# A nanobody against an Entomospira FlbD family protein

The nanobody covered one face of a helix on its target, a flagellar FlbD family protein from Entomospira, along with the loop after that helix and a nearby strand. All structures and binding outcomes here were computed, and none came from an experiment.

Target sequence: MIKLTLQGKLKKEFYLNPHMIESIDATGSDVVIQLLSGKSIMVSEDVEAIQMSIIAYRKEIGCFKNEE

Starting nanobody: EVQLQASGGGLVQAGGSLRLSCAASGRSISNYLMAWFRQAPGKEREFVTAITASGGYTSYTDSVKGRFTISRDNAKNTVYLEMNSLKPEDTAVYYCATLGYDFDSSTRRFPAKDYWGQGTQVTVSS

Here is the predicted structure of the unmutated complex.
């Protein structure tokens, strides 16, 4: 799971399974994460911050998690 | 789309050094997370190190910190792994990979997935 922040006044934090990400769109001032579910999430992190979080996640699990 | 070719492996004595290269083709990797993984016989593939697209942030698994250095040259579309003070437990096939999320604004809604190169064998003798 990676921790992200919803774009908006409240800066609400949430956790996302990076394996659910379909794509990341950074064309505007905000970053939009497209999910495999068909939903999208606007986040306040810039691209490098998201990359750092993904790196930390991949480092922690080493490879993909077991199938239990 | 992205083709990754890892090279530079070989047989080396404990305490020795090797430099691995990962040349990318088919697409620029300048916007990609790049990483090295390794797989020893009978073990799962494990994370070794990664670098952000900008090169501004790197991370290493604890067992290689201080001995390995990841770098990238986006103009050459290439990622490097400099390995020093090698130990027998570093023996593995080393794979370079993208860590799967396309941040390039020109390709906005591209599917996120890992691209893997063929590995290069590193063997460290005691």
């Amino acid at each position: 799971m990676i921790k992200l922040t919803l774009q908006g006044k409240l800066k609400k934090e949430f956790y996302l399974n990076p394996h659910m990400i379909e794509s990341i769109d950074a064309t505007g001032s905000d970053v939009v994460i497209q999910l495999l579910s068909g939903k999208s999430i606007m986040v306040s992190e810039d691209v490098e911050a998201i990359q750092m979080s993904i790196i930390a996640y991949r480092k922690e699990i080493g490879c993909f998690k077991n199938e239990e | 789309e992205v083709q990754l070719q890892a090279s530079g492996g070989g047989l080396v004595q404990a305490g020795g050094s090797l430099r691995l290269s990962c040349a990318a083709s088919g697409r620029s990797i300048s916007n990609y997370l790049m990483a090295w993984f390794r797989q020893a016989p009978g073990k799962e593939r494990e994370f070794v190190t990664a670098i952000t697209a900008s090169g501004g942030y790197t991370s290493y698994t604890d067992s290689v910190k201080g001995r390995f250095t990841i770098s990238r040259d986006n103009a050459k579309n290439t990622v490097y792994l400099e390995m020093n003070s090698l130990k027998p437990e570093d023996t593995a096939v080393y794979y370079c990979a993208t860590l799967g999320y396309d941040f390039d604004s020109s390709t906005r809604r591209f599917p996120a997935k890992d691209y893997w190169g063929q590995g290069t064998q590193v063997t460290v003798s005691s």

Numbering is sequential along each chain, not by an antibody scheme. At the start, CDR1 and CDR2 lay against the target helix, whose contact residues ran from E48 to K59. The framework met the helix end and target loop residues G62 and C63, while CDR3 reached from the helix to the target strand at E22 to I24.

## The CDR3 flank and the helix face

The change F110R replaced a CDR3 phenylalanine that only grazed target E22 and S23. With it applied, predicted binding was maintained. The arginine merely brushed E22, apparently too loosely for the opposite charges to matter, and the starting design remained the parent.

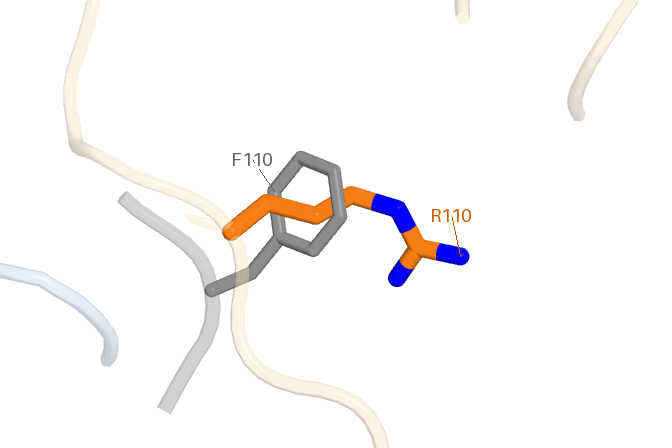
F110R, with the old side chain (gray) laid onto the pose of the new one (orange) and no target residue (blue in other close-ups) near enough to draw. Dashes in these pictures mark polar contacts in a single prediction; only those that persist from model to model count as bonds in the text.

D114Y replaced the CDR3 aspartate that formed a salt bridge with target R58. Placed in the parent, it shifted predicted binding very unfavorably and was dropped. No reliable pose emerged. The salt bridge was necessarily gone, but the trouble may have been fitting a large, rigid ring into this site.

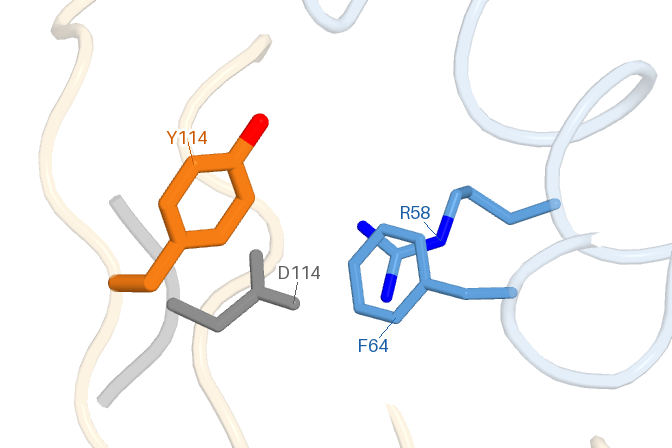
D114Y laid onto the parent's pose, with target R58 and F64.

A50F enlarged a CDR2 alanine that rested against target I55. Modelled binding worsened sharply, and the alanine stayed. The variant could not be placed with confidence, which suggested that a gap suited to a methyl group had no room for a phenyl ring.

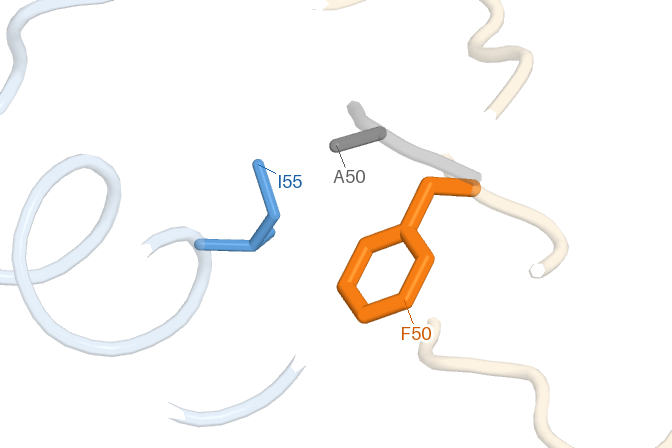
A50F with target I55.

L33I altered the CDR1 leucine lying against target Q51, I54 and I55. The variant's predicted affinity increased, and it became the parent. Isoleucine touched the same three residues, so the contacts alone did not explain the gain. Branching closer to the backbone may have fitted this largely hydrophobic patch more snugly.

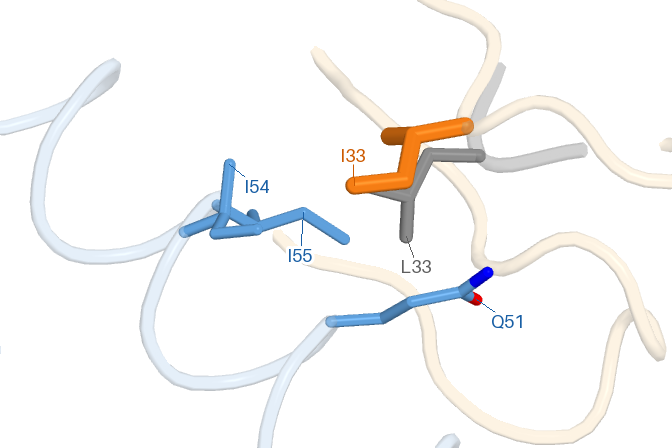
L33I with target Q51, I54 and I55.

N31L and S105F came together. In CDR1, N31 skimmed target Q51, while S105 in CDR3 lay against target D25 and hydrogen-bonded to it and to T27. With both applied, binding was expected to stay about level, and neither was kept. L31 still only skimmed Q51, and F105 leaned on target A26 and T27, perhaps trading polar contacts for nonpolar ones of similar value.

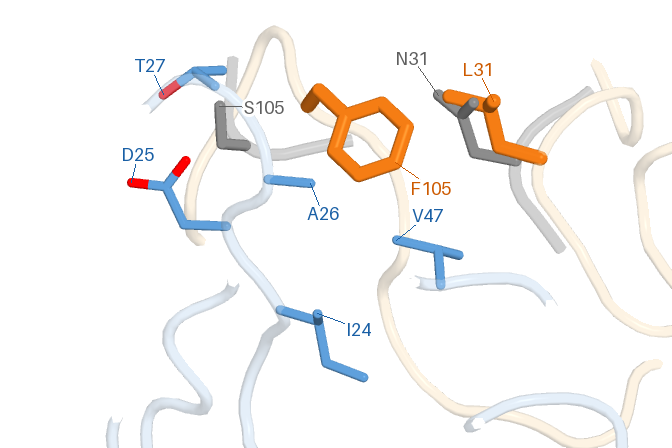
S105F and N31L with target I24, D25, A26, T27 and V47.

## Around target R58

L99G removed the CDR3 side chain that lay against target R58. In the parent, it moved computed binding steeply downward and was discarded. The glycine backbone hydrogen-bonded to R58, but binder F103 lost its contact with target Q51. The leucine had probably both filled space and steadied the loop.

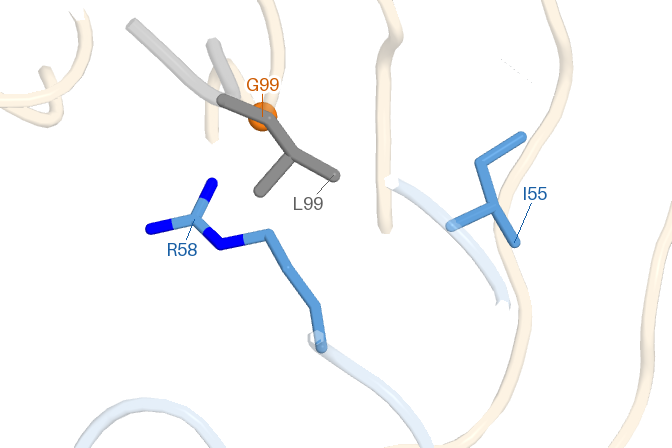
L99G with target I55 and R58.

D114L exchanged the aspartate paired with target R58 for leucine. Predicted binding improved, and the change was carried forward. L114 nestled against target R58, C63 and E67, and framework residues F37, R45 and F47 picked up contacts with target G62, E68 and R58, respectively. The salt bridge was thus dispensable. Leucine likely used the hydrocarbon stem of R58 and let the framework settle closer, in a space that tyrosine had not suited.

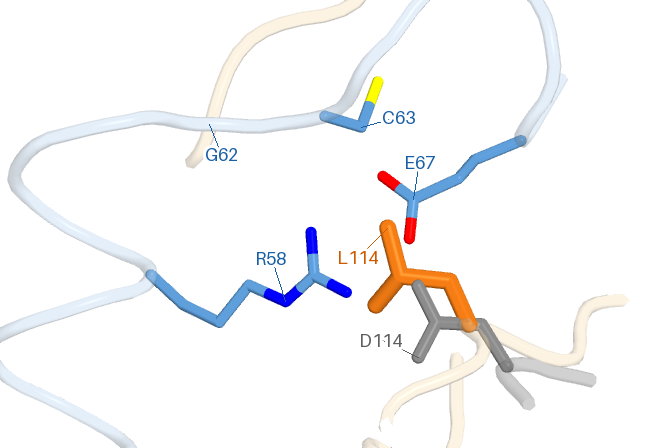
D114L with target R58, G62, C63 and E67.

## Between the strand and the helix

Y101W replaced a CDR3 tyrosine that hydrogen-bonded to the backbone of target P18 and touched I21 and I54. The variant's computed affinity was maintained, and the parent was unchanged. Tryptophan covered target P18, I21 and I54 and hydrogen-bonded to the I21 backbone, apparently an even exchange.

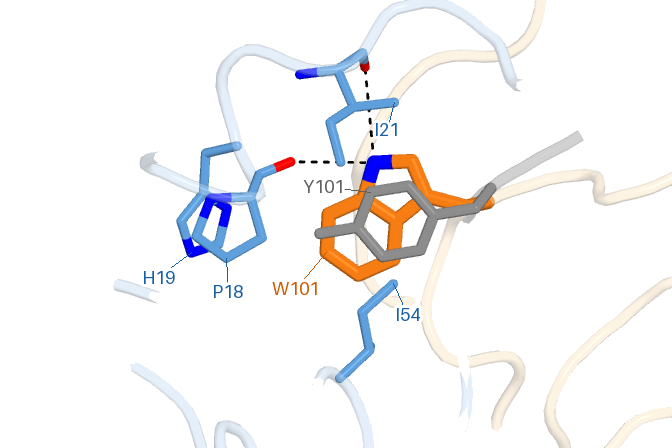
Y101W with target P18, H19, I21 and I54.

Y101V took away the same tyrosine's ring and its hydrogen bond to target P18. With valine in place, modelled binding stayed about the same, so tyrosine was retained. V101 touched only target I24. That both larger and smaller residues were tolerated suggested that the tyrosine's particular contacts contributed little.

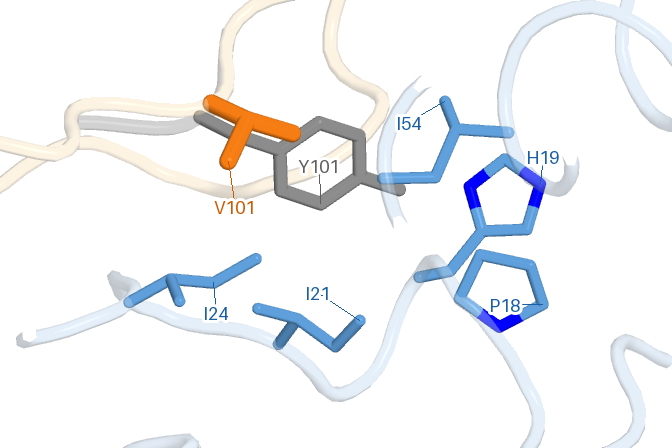
Y101V with target P18, H19, I21, I24 and I54.

## Along the target helix

Y57R changed a CDR2 tyrosine that lay across target M52 and I55. Introduced into the parent, it left predicted binding where it was and was not adopted. The arginine lay along target E48 and M52, and binder T52 gained a contact with target M52. These may have offset the lost contact with I55.

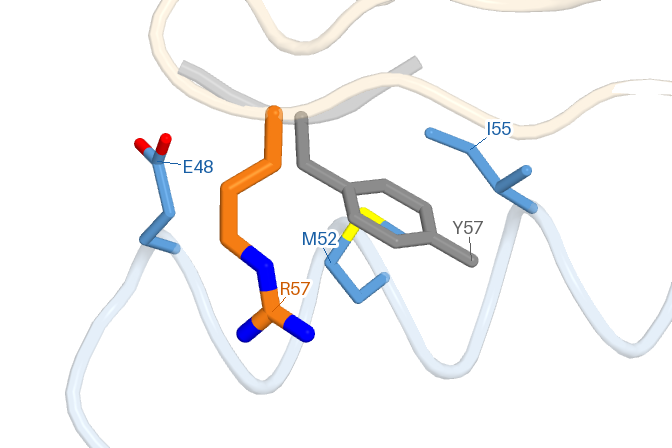
Y57R with target E48, M52 and I55.

I33G stripped away the CDR1 side chain seated on target Q51, I54 and I55. Computed binding worsened greatly, and isoleucine stayed. No dependable pose was found, plausibly because glycine left the middle of the hydrophobic patch uncovered and loosened the loop.

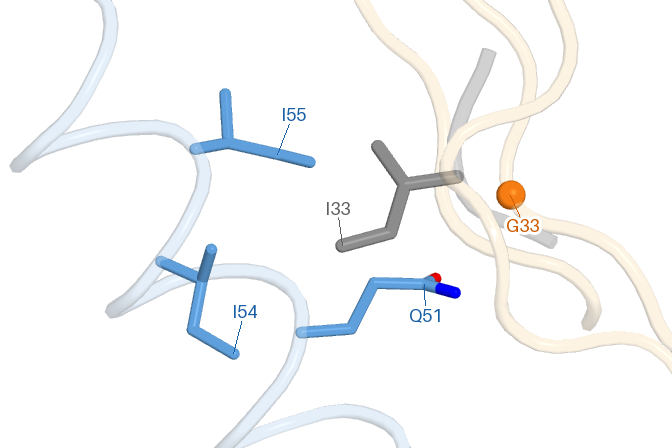
I33G with target Q51, I54 and I55.

G56N and L99F were paired, altering a CDR2 glycine at the fringe of target E48 and the CDR3 leucine on target R58. The variant's predicted affinity decreased sharply, and it was set aside. There was no trustworthy pose, and neither change had been isolated. A ring could have crowded R58, or asparagine could have strained a turn that needed glycine.

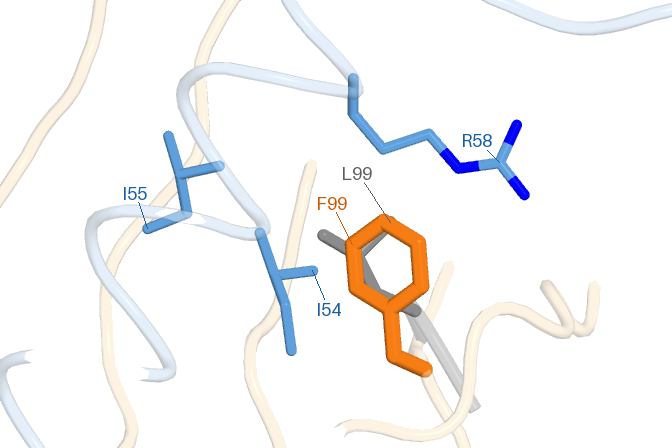
L99F laid onto the parent's pose, with target I54, I55 and R58.

I33T and S54R replaced the isoleucine on target Q51, I54 and I55 and the CDR2 serine hydrogen-bonded to target E48. With the two applied, expected binding was much reduced, and both were dropped. The complex could not be modelled confidently. Threonine offered less nonpolar surface, and arginine may have been too long to stand in for serine despite its complementary charge. Either or both could have been responsible.

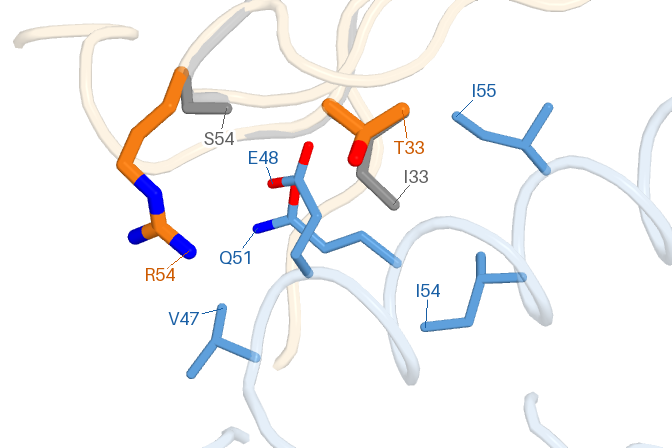
I33T and S54R laid onto the parent's pose, with target V47, E48, Q51, I54 and I55.

## The rim and the target strand

R108K changed a CDR3 arginine that had no persistent target contact in the parent. It left computed binding essentially unmoved and was not kept. Lysine found no lasting partner either, as seemed reasonable for a swap that preserved charge outside the contact area.

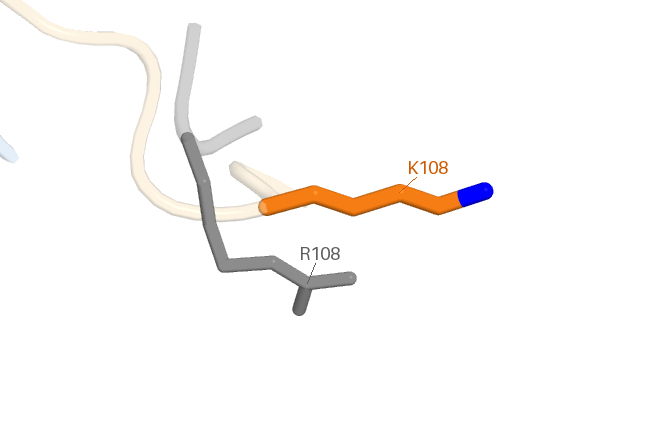
R108K, with the parent laid onto the new pose and no target residue near enough to draw.

N31D put a negative charge on the CDR1 position that grazed target Q51. Predicted binding worsened greatly, and asparagine stayed. D31 made no stable contact, and the pose shifted. Binder S54 gained a backbone hydrogen bond to target E48, but binder I33, F37 and R45 lost contact with target I54, G62 and C63, respectively. Since leucine had been tolerated here alongside S105F, charge was the likelier cause, possibly through repulsion from target E48.

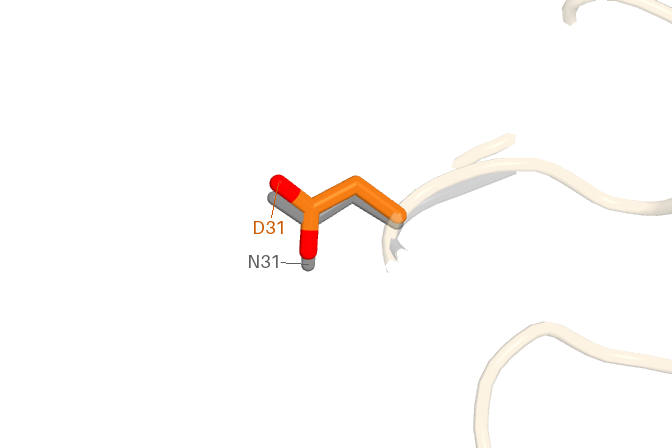
N31D, with the parent laid onto the new pose and no target residue within drawing range.

F103P and R109F were made together in CDR3, where F103 had rested on target I24, V47 and Q51 and R109 had no regular partner. The variant's predicted affinity increased, and it became the parent. P103 made no lasting contact, while F109 formed backbone-to-backbone hydrogen bonds with target E22 and S23. Binder R108 and F110 closed onto E22, and F110 also reached target L36. Meanwhile, binder Y101 lost its contacts with target P18, I21 and I54. The loop seemed to have rearranged along the strand edge, though neither change could be credited alone.

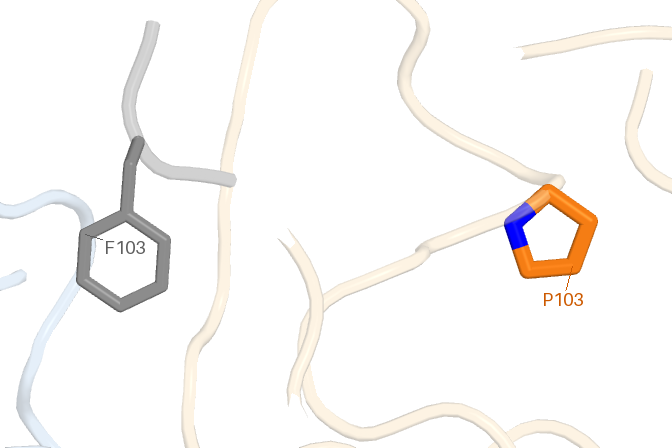
F103P, with the parent laid onto the new pose and no target residue close enough to show.

## The whole interface

The best design combined L33I, F103P, R109F and D114L. It was predicted to bind far better than the starting nanobody, and its interface was modelled with confidence.

Final nanobody: EVQLQASGGGLVQAGGSLRLSCAASGRSISNYIMAWFRQAPGKEREFVTAITASGGYTSYTDSVKGRFTISRDNAKNTVYLEMNSLKPEDTAVYYCATLGYDPDSSTRFFPAKLYWGQGTQVTVSS

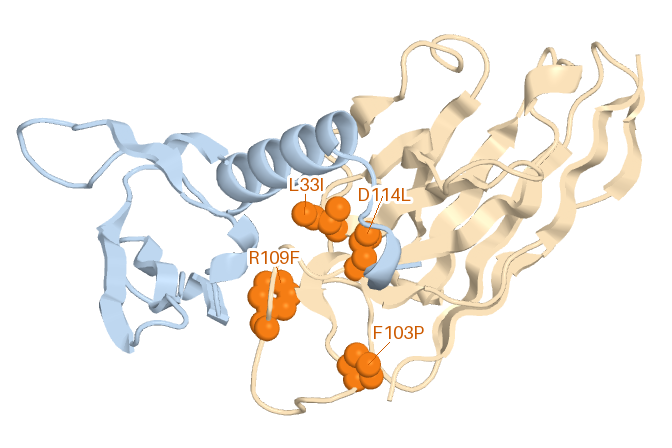
The final complex, with the target pale blue, the binder pale orange and the side chains that differ from the start as orange spheres.

The predictions favored medium-sized aliphatic side chains against the target helix: isoleucine at binder position 33 over target Q51, I54 and I55, and leucines at binder positions 99 and 114 against target R58. At 114, nonpolar packing was preferred to a salt bridge. In CDR2, the best design kept a small A50 against target I55 and the short hydroxyl side chains of T52 and S54 hydrogen-bonded to target E48. Framework F37, R45, F47 and W116 covered the target from the helix end to E68.

At the target strand, the favored model paired the backbone of binder residue 109 with E22 and S23, supported by binder R108 and F110. Those two had tolerated changes only before the loop moved, and they were not retested. Binder positions 57 and 101 accepted quite different side chains. The predictions argued against aromatic bulk at binder positions 50 and 114, glycine at 33 and 99, and a negative charge at 31. They also disfavored G56N with L99F and I33T with S54R, each tested only as a pair.